Scientist: The target is a DUF192 domain-containing protein from Thermodesulfobacteriota: MVALARSAGGAGGQEVSEHGNPWVRVTVGKVAVQAEAVRTPERLYLGLSYRSELPEGRGMLFFMPAKQMQTFCMRGMRFPLDLIWISDGRVAGITPNVPPTFPGNLPSPASVTHVLEVPGGFAHQYGIKAGDRVRWQ

The starting design is a 65-residue minibinder: MDKEIKFEINGKILVVRLKDGKVYIELSDKDGSSKRMFVLSFSNVSLEEFEKIAERTKELLEKNL

Folding the sequences together gives this model.
């Protein structure tokens, strides 16, 4: 799962995804995810909405404007997600395997600065849990 | 003080609001059936920044809906 192309050129350039988002490599515990980074209001709003898939090993790292309780939703989603809530370089909690049709709000379990969205089931598959270290580059 | 900009995009209504320096973004179907607002609280957003955010949001949705 962790295998992004390991070539020296794959992560070294400041390339953007086909959707216009910069890449970041996120490590959660011992698992690496090739994530798109989103920071601006419009990119945070759009997220992964309307995409047909999120391939294994891929994700999106949300850089929230402030450390606070955050509320996410599945509007416009077409596949299930794990929401990995991040504060102080660690997993603060996980909202696992949220179906794309979930109609409600998804509150964070604590004040957080970042959210990593990955394919639903990721955390269970790799044993990711609260307290695991998170870093990105 | 409060501002609101609306766009129609592919049969959906995008509403972007500025209230108390914060930006709120909502997309709904024209019949109102999917009005779920994704709330992003950005502090100290000027009117100029708000207008840019609204236009960029419109452009992104036009490409992605």
């Amino acid at each position: 799962m962790v295998a992004l192309a390991r070539s020296a050129g794959g992560a070294g350039g400041q390339e953007v995804s086909e959707h216009g988002n910069p890449w970041v490599r996120v490590t959660v515990g011992k698992v690496a995810v090739q994530a798109e980074a989103v920071r601006t209001p419009e990119r945070l709003y759009l997220g992964l909405s309307y995409r047909s898939e999120l391939p294994e090993g891929r994700g999106m790292l949300f850089f929230m404007p402030a450390k606070q309780m955050q509320t996410f939703c599945m509007r416009g989603m077409r596949f299930p997600l794990d929401l990995i809530w991040i504060s102080d370089g660690r997993v603060a909690g996980i909202t696992p395997n949220v179906p794309p049709t979930f109609p409600g709000n998804l509150p964070s379990p604590a004040s957080v600065t970042h959210v990593l969205e990955v394919p639903g089931g990721f955390a269970h598959q790799y044993g990711i849990k609260a307290g695991d270290r998170v870093r990105w580059q | 003080m409060d501002k609101e900009i609306k766009f129609e995009i592919n049969g959906k209504i995008l509403v972007v609001r500025l209230k108390d320096g914060k930006v709120y973004i909502e997309l709904s179907d024209k019949d109102g059936s999917s009005k779920r607002m994704f709330v992003l609280s950005f502090s100290n957003v000027s009117l100029e920044e708000f207008e840019k955010i609204a236009e960029r949001t419109k452009e992104l949705l036009e490409k992605n809906l």

Where do they meet?

Colleague: Mainly at the target's P41 to L46 helix, with nearby loop residues such as Y50, P65 and R75. The binder faces it with its third and fourth strands and its helix. All structures and binding effects here are computed predictions, not measurements. Each trial is compared with the parent, the best design so far.

Scientist: Should I prioritize a binder carrying I25->M, R36->L and L65->E?

Colleague: No, predicted binding falls sharply. Binder M25 adds target P41 to its Y45 contact, and binder E65 still lies against target Y50. But binder L36 loses the arginine's packing on target R75 and its hydrogen bond to the target's P103 backbone. The pose also shifts, and no single substitution can be blamed.

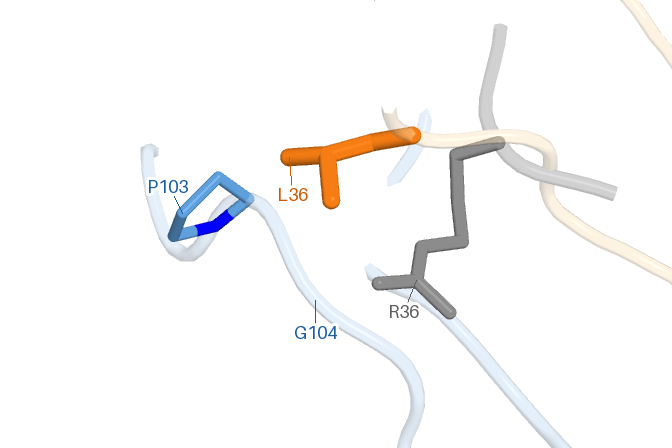
R36->L near target P103 and G104, with the old binder laid onto the new pose, the old side chain gray, the new one orange and target residues blue. Each close-up shows one of several predicted models, with close polar atoms joined by dashes; a bond that most other predictions lack is treated as absent in the text.

Scientist: Does F42->L reduce the binder's affinity?

Colleague: No, it raises the predicted affinity. In this binder loop, phenylalanine touches target P41, L44 and P65. Leucine keeps only P65, which binder L40 now reaches too. The smaller side chain may let its neighbour settle in. This becomes the parent.

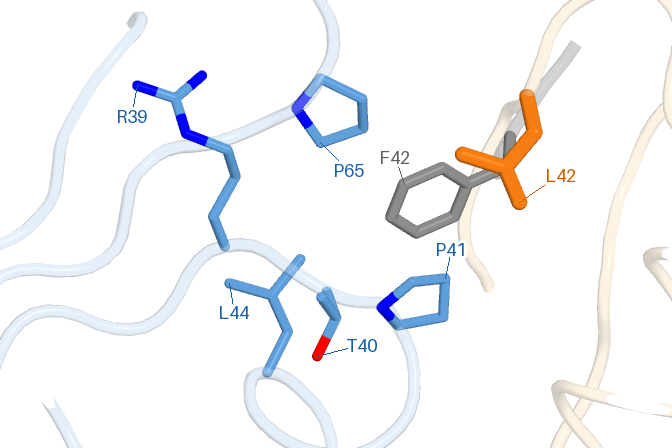
F42->L with target P41, L44 and P65.

Scientist: Is binding gained or reduced with F38->G?

Colleague: Greatly reduced, in the model. On the fourth strand, binder F38 covers target L44 and Y45, whereas glycine hardly reaches Y45. Binder L27 gains a backbone hydrogen bond to that tyrosine, but binder T57 loses contact with it. Removing the ring probably leaves a hydrophobic gap, and glycine also tends to destabilize strands.

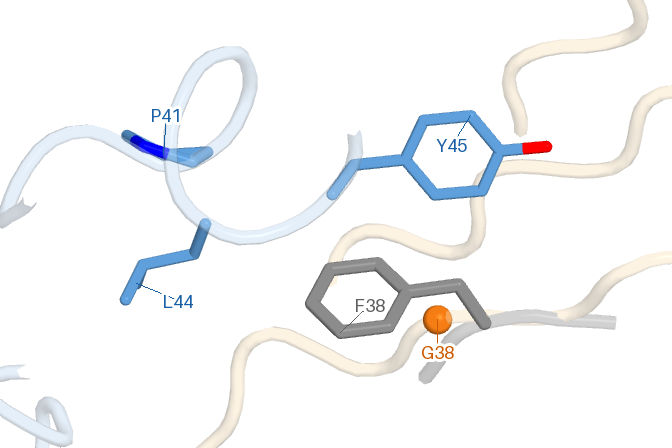
F38->G with target P41, L44 and Y45.

Scientist: Do I25->V, L42->F and N64->T together favour binding or disfavour it?

Colleague: They strongly disfavour it, as computed. Binder V25 keeps target Y45, binder T64 adds target Y50 to L46, and binder F42 trades target P65 for P41. Restoring phenylalanine undoes the earlier gain, which may explain part of the drop.

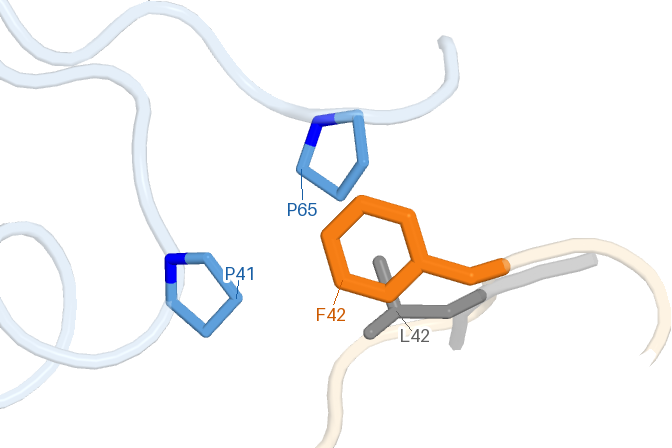
L42->F with target P41 and P65.

Scientist: I only have budget for variants that improve binding. Does R36->E with S41->V qualify?

Colleague: It doesn't; predicted binding goes down. Binder E36 loses the contacts with target R75 and P103, even though its charge might seem to suit an arginine. Binder V41 gives up serine's faint contact with target P65 and Q68. Either could matter.

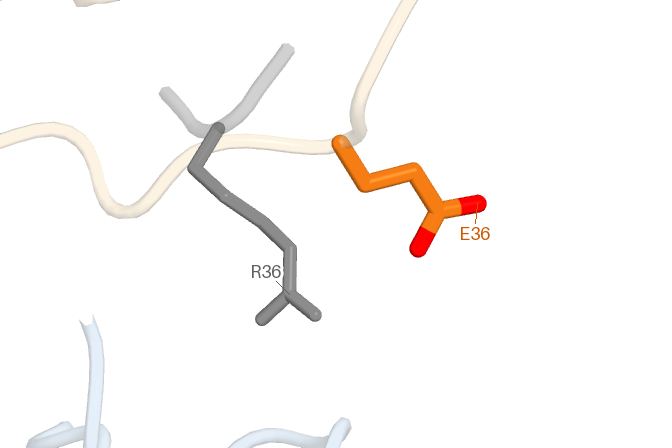
R36->E, with the old binder laid onto the new pose and no target residue close enough to be drawn.

Scientist: Does L60->R compromise binding relative to the parent?

Colleague: Yes, the prediction is far worse. From the binder's helix, L60 rests against target E42, R43 and L46. With arginine there is no reliable pose to read contacts from. Plausibly, a long charged side chain cannot replace leucine's snug nonpolar fit, especially beside target R43.

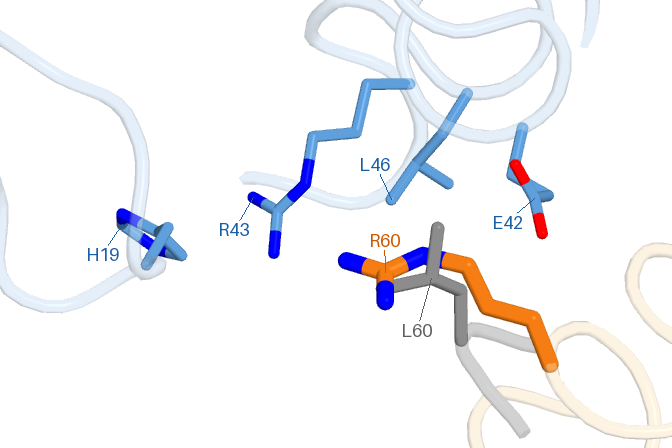
L60->R with target E42, R43 and L46.

Scientist: Should I prioritize E26->M, L42->G and R56->Y in combination?

Colleague: No, expected binding falls steeply. In the parent, binder E26 has no stable contact, L42 meets target P65 and R56 meets target E42. The variant cannot be placed confidently, so contacts don't explain the loss.

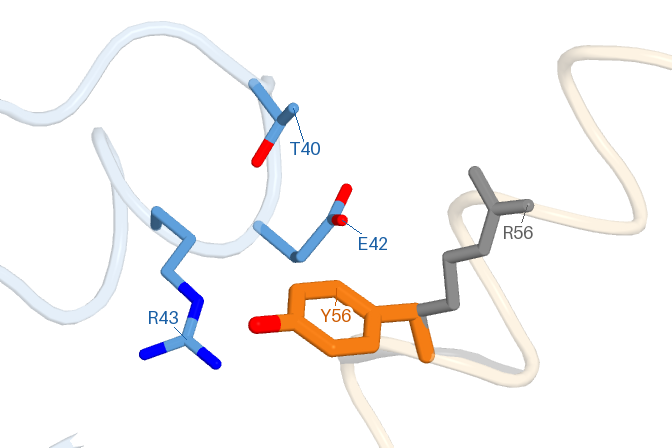
R56->Y with target T40, E42 and R43, the variant laid onto the parent's pose.

Scientist: Does L40->M reduce affinity?

Colleague: Yes, it lowers the modelled affinity. On the binder's fourth strand, both side chains touch target P41, L44 and P65, so the contacts give no reason. Methionine's flexibility may be a cost.

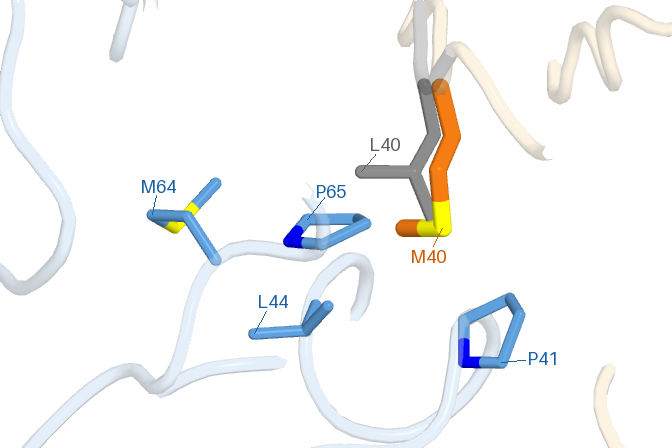
L40->M with target P41, L44, M64 and P65.

Scientist: Is binding gained or reduced with L27->E, S41->A and R56->Y?

Colleague: Reduced, by a large predicted margin. Binder L27 only grazes target Y45 and Y50, while E27 hydrogen-bonds to both and forms a salt bridge with target R75. Binder A41 makes only light contacts, and Y56 still meets target E42. Meanwhile binder L40 loses target P65, and binder L61 moves from target Y45 to Y50. The new polar bonds may not repay the cost of shielding a charge from water, though the substitutions can't be separated.

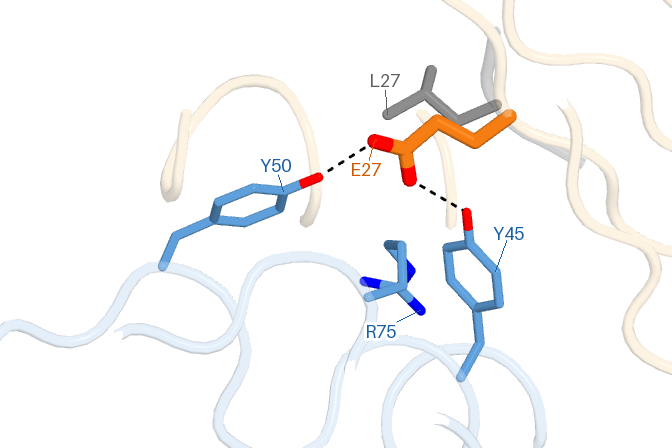
L27->E with target Y45, Y50 and R75.

Scientist: Does L40->V favour binding or disfavour it?

Colleague: It is predicted to disfavour it. Binder V40 keeps target P41 and P65 but loses L44, and binder T57 loses target Y45. Valine seems too short, although methionine shows that reach alone isn't enough.

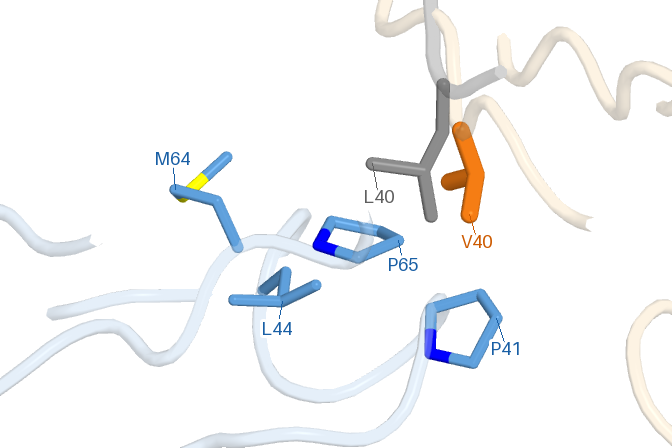
L40->V with target P41, L44, M64 and P65.

Scientist: On my budget for improvements only, does R36->N qualify?

Colleague: It doesn't; computed binding is about flat. Binder N36 stays against target R75 but drops the hydrogen bond to target P103, so that bond and the positive charge look dispensable. The parent stays.

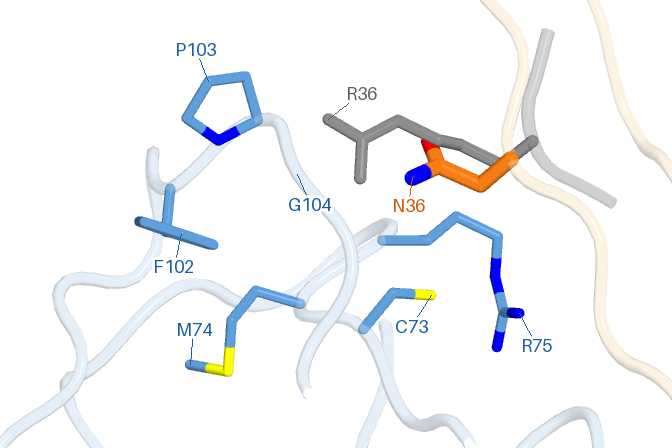
R36->N with target C73, R75 and P103.

Scientist: Does F38->M with L40->F compromise binding?

Colleague: No, it's a predicted improvement, and both carry forward. Binder M38 keeps target Y45 but releases L44, while binder F40 spans target P41, L44, Y45 and P65. Binder I25 gains target P41, and the backbones of binder L27 and R36 hydrogen-bond to target Y45, though binder T57 loses its contact there. The ring may cover this hydrophobic patch better from position 40, but the credit belongs to the pair.

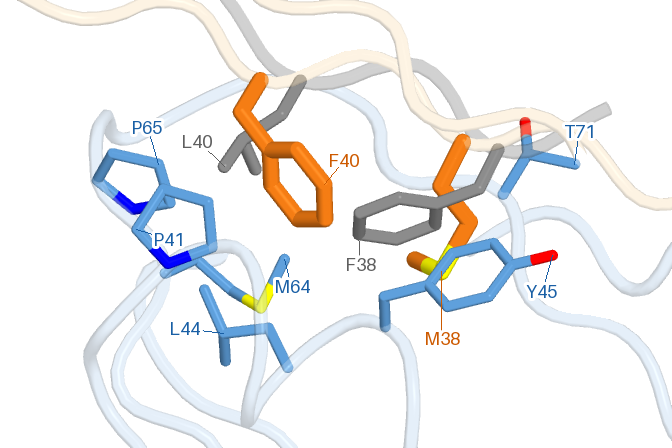
F38->M and L40->F with target P41, L44, Y45 and P65.

Scientist: Should I prioritize I9->V, R36->H and L65->M together?

Colleague: Yes, predicted binding rises, and this becomes the parent. Binder position 9 has no lasting target contact either way, and M65 keeps target Y50. Binder H36 retains the backbone bond to target Y45 and packing on C73 and R75, but sheds arginine's other contacts with target Y45 and S49. Binder M38 gains target F72, while binder L61 loses target Y45. Which substitution helps is unresolved.

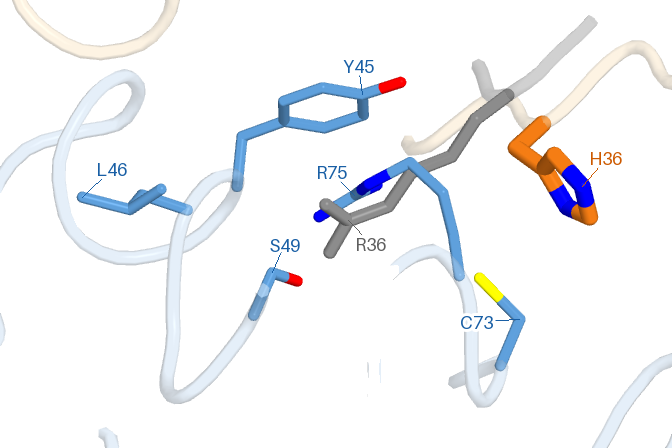
R36->H with target Y45, S49, C73 and R75.

Scientist: Does E26->K with I53->L reduce affinity?

Colleague: Yes, the expected affinity drops. Binder position 26 still only brushes target Y45, and binder L53 touches target P41 as isoleucine does. The contacts don't account for it.

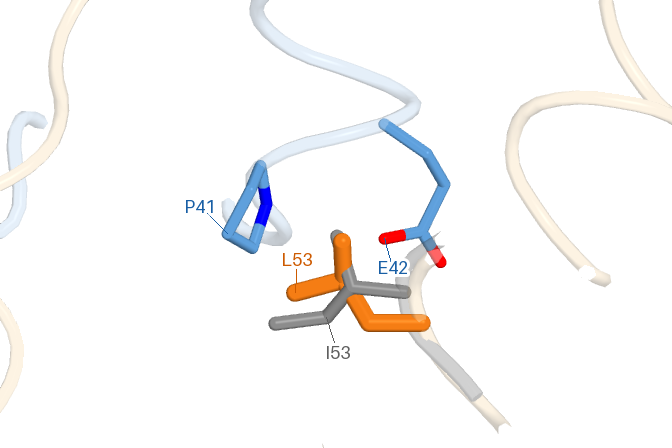
I53->L with target P41 and E42.

Scientist: Is binding gained or reduced with H36->Y?

Colleague: Neither; it's essentially unchanged in the model. Both binder rings lie against target C73 and R75, and the bond to target Y45 survives, as suits one made through the binder's backbone. Histidine stays.

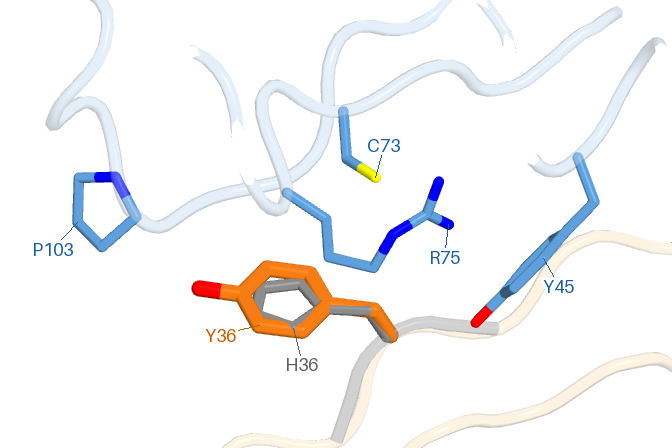
H36->Y with target Y45, C73 and R75.

Scientist: Do I25->M and T57->Y favour binding or disfavour it?

Colleague: They heavily disfavour predicted binding. Binder M25 loses target P41. On the binder's helix, T57 scarcely meets the target, whereas Y57 presses on target E42, Y45 and L46. Binder V23 gains a backbone bond to target Y45 and binder F40 reaches target M64, but the bonds from binder L27 and H36 to Y45 disappear, as does binder R56's salt bridge with target E42. The bulky tyrosine may displace Y45, though neither substitution is isolated.

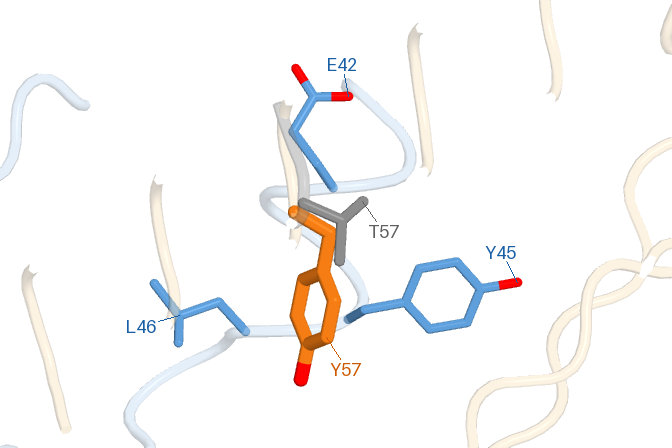
T57->Y with target E42, Y45 and L46.

Scientist: Which design is best overall?

Colleague: The one carrying I9->V, R36->H, F38->M, L40->F, F42->L and L65->M: MDKEIKFEVNGKILVVRLKDGKVYIELSDKDGSSKHMMVFSLSNVSLEEFEKIAERTKELLEKNM

It is predicted to bind far better than the starting design, with a confidently modelled interface.

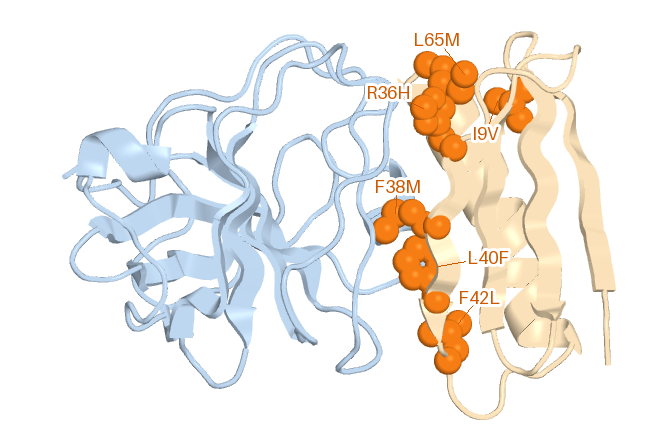
The final complex, with the target pale blue, the binder pale orange and side chains that differ from the start as orange spheres.

Scientist: So what does this target want from a binder?

Colleague: The predictions favour hydrophobic cover over target P41, L44, Y45 and P65, supplied by binder I25, M38 paired with F40, and leucine rather than phenylalanine at 42. Target Y45 is central, also taking hydrogen bonds from the backbones of binder L27 and H36. Binder position 36 is fairly tolerant, and its accepted side chains all lie against target R75.

On the binder's helix, the favoured design keeps I53 on target P41, L60 against target L46, and R56 paired with target E42. At the edges, binder S41 hydrogen-bonds to target Q68 and binder M65 covers target Y50.

The predictions argue against glycine at binder position 38, valine or methionine replacing leucine at 40, and arginine at 60. Less certainly, since they come with other substitutions, they discourage methionine at 25, glutamate at 27 or 36, and tyrosine at 56 or 57.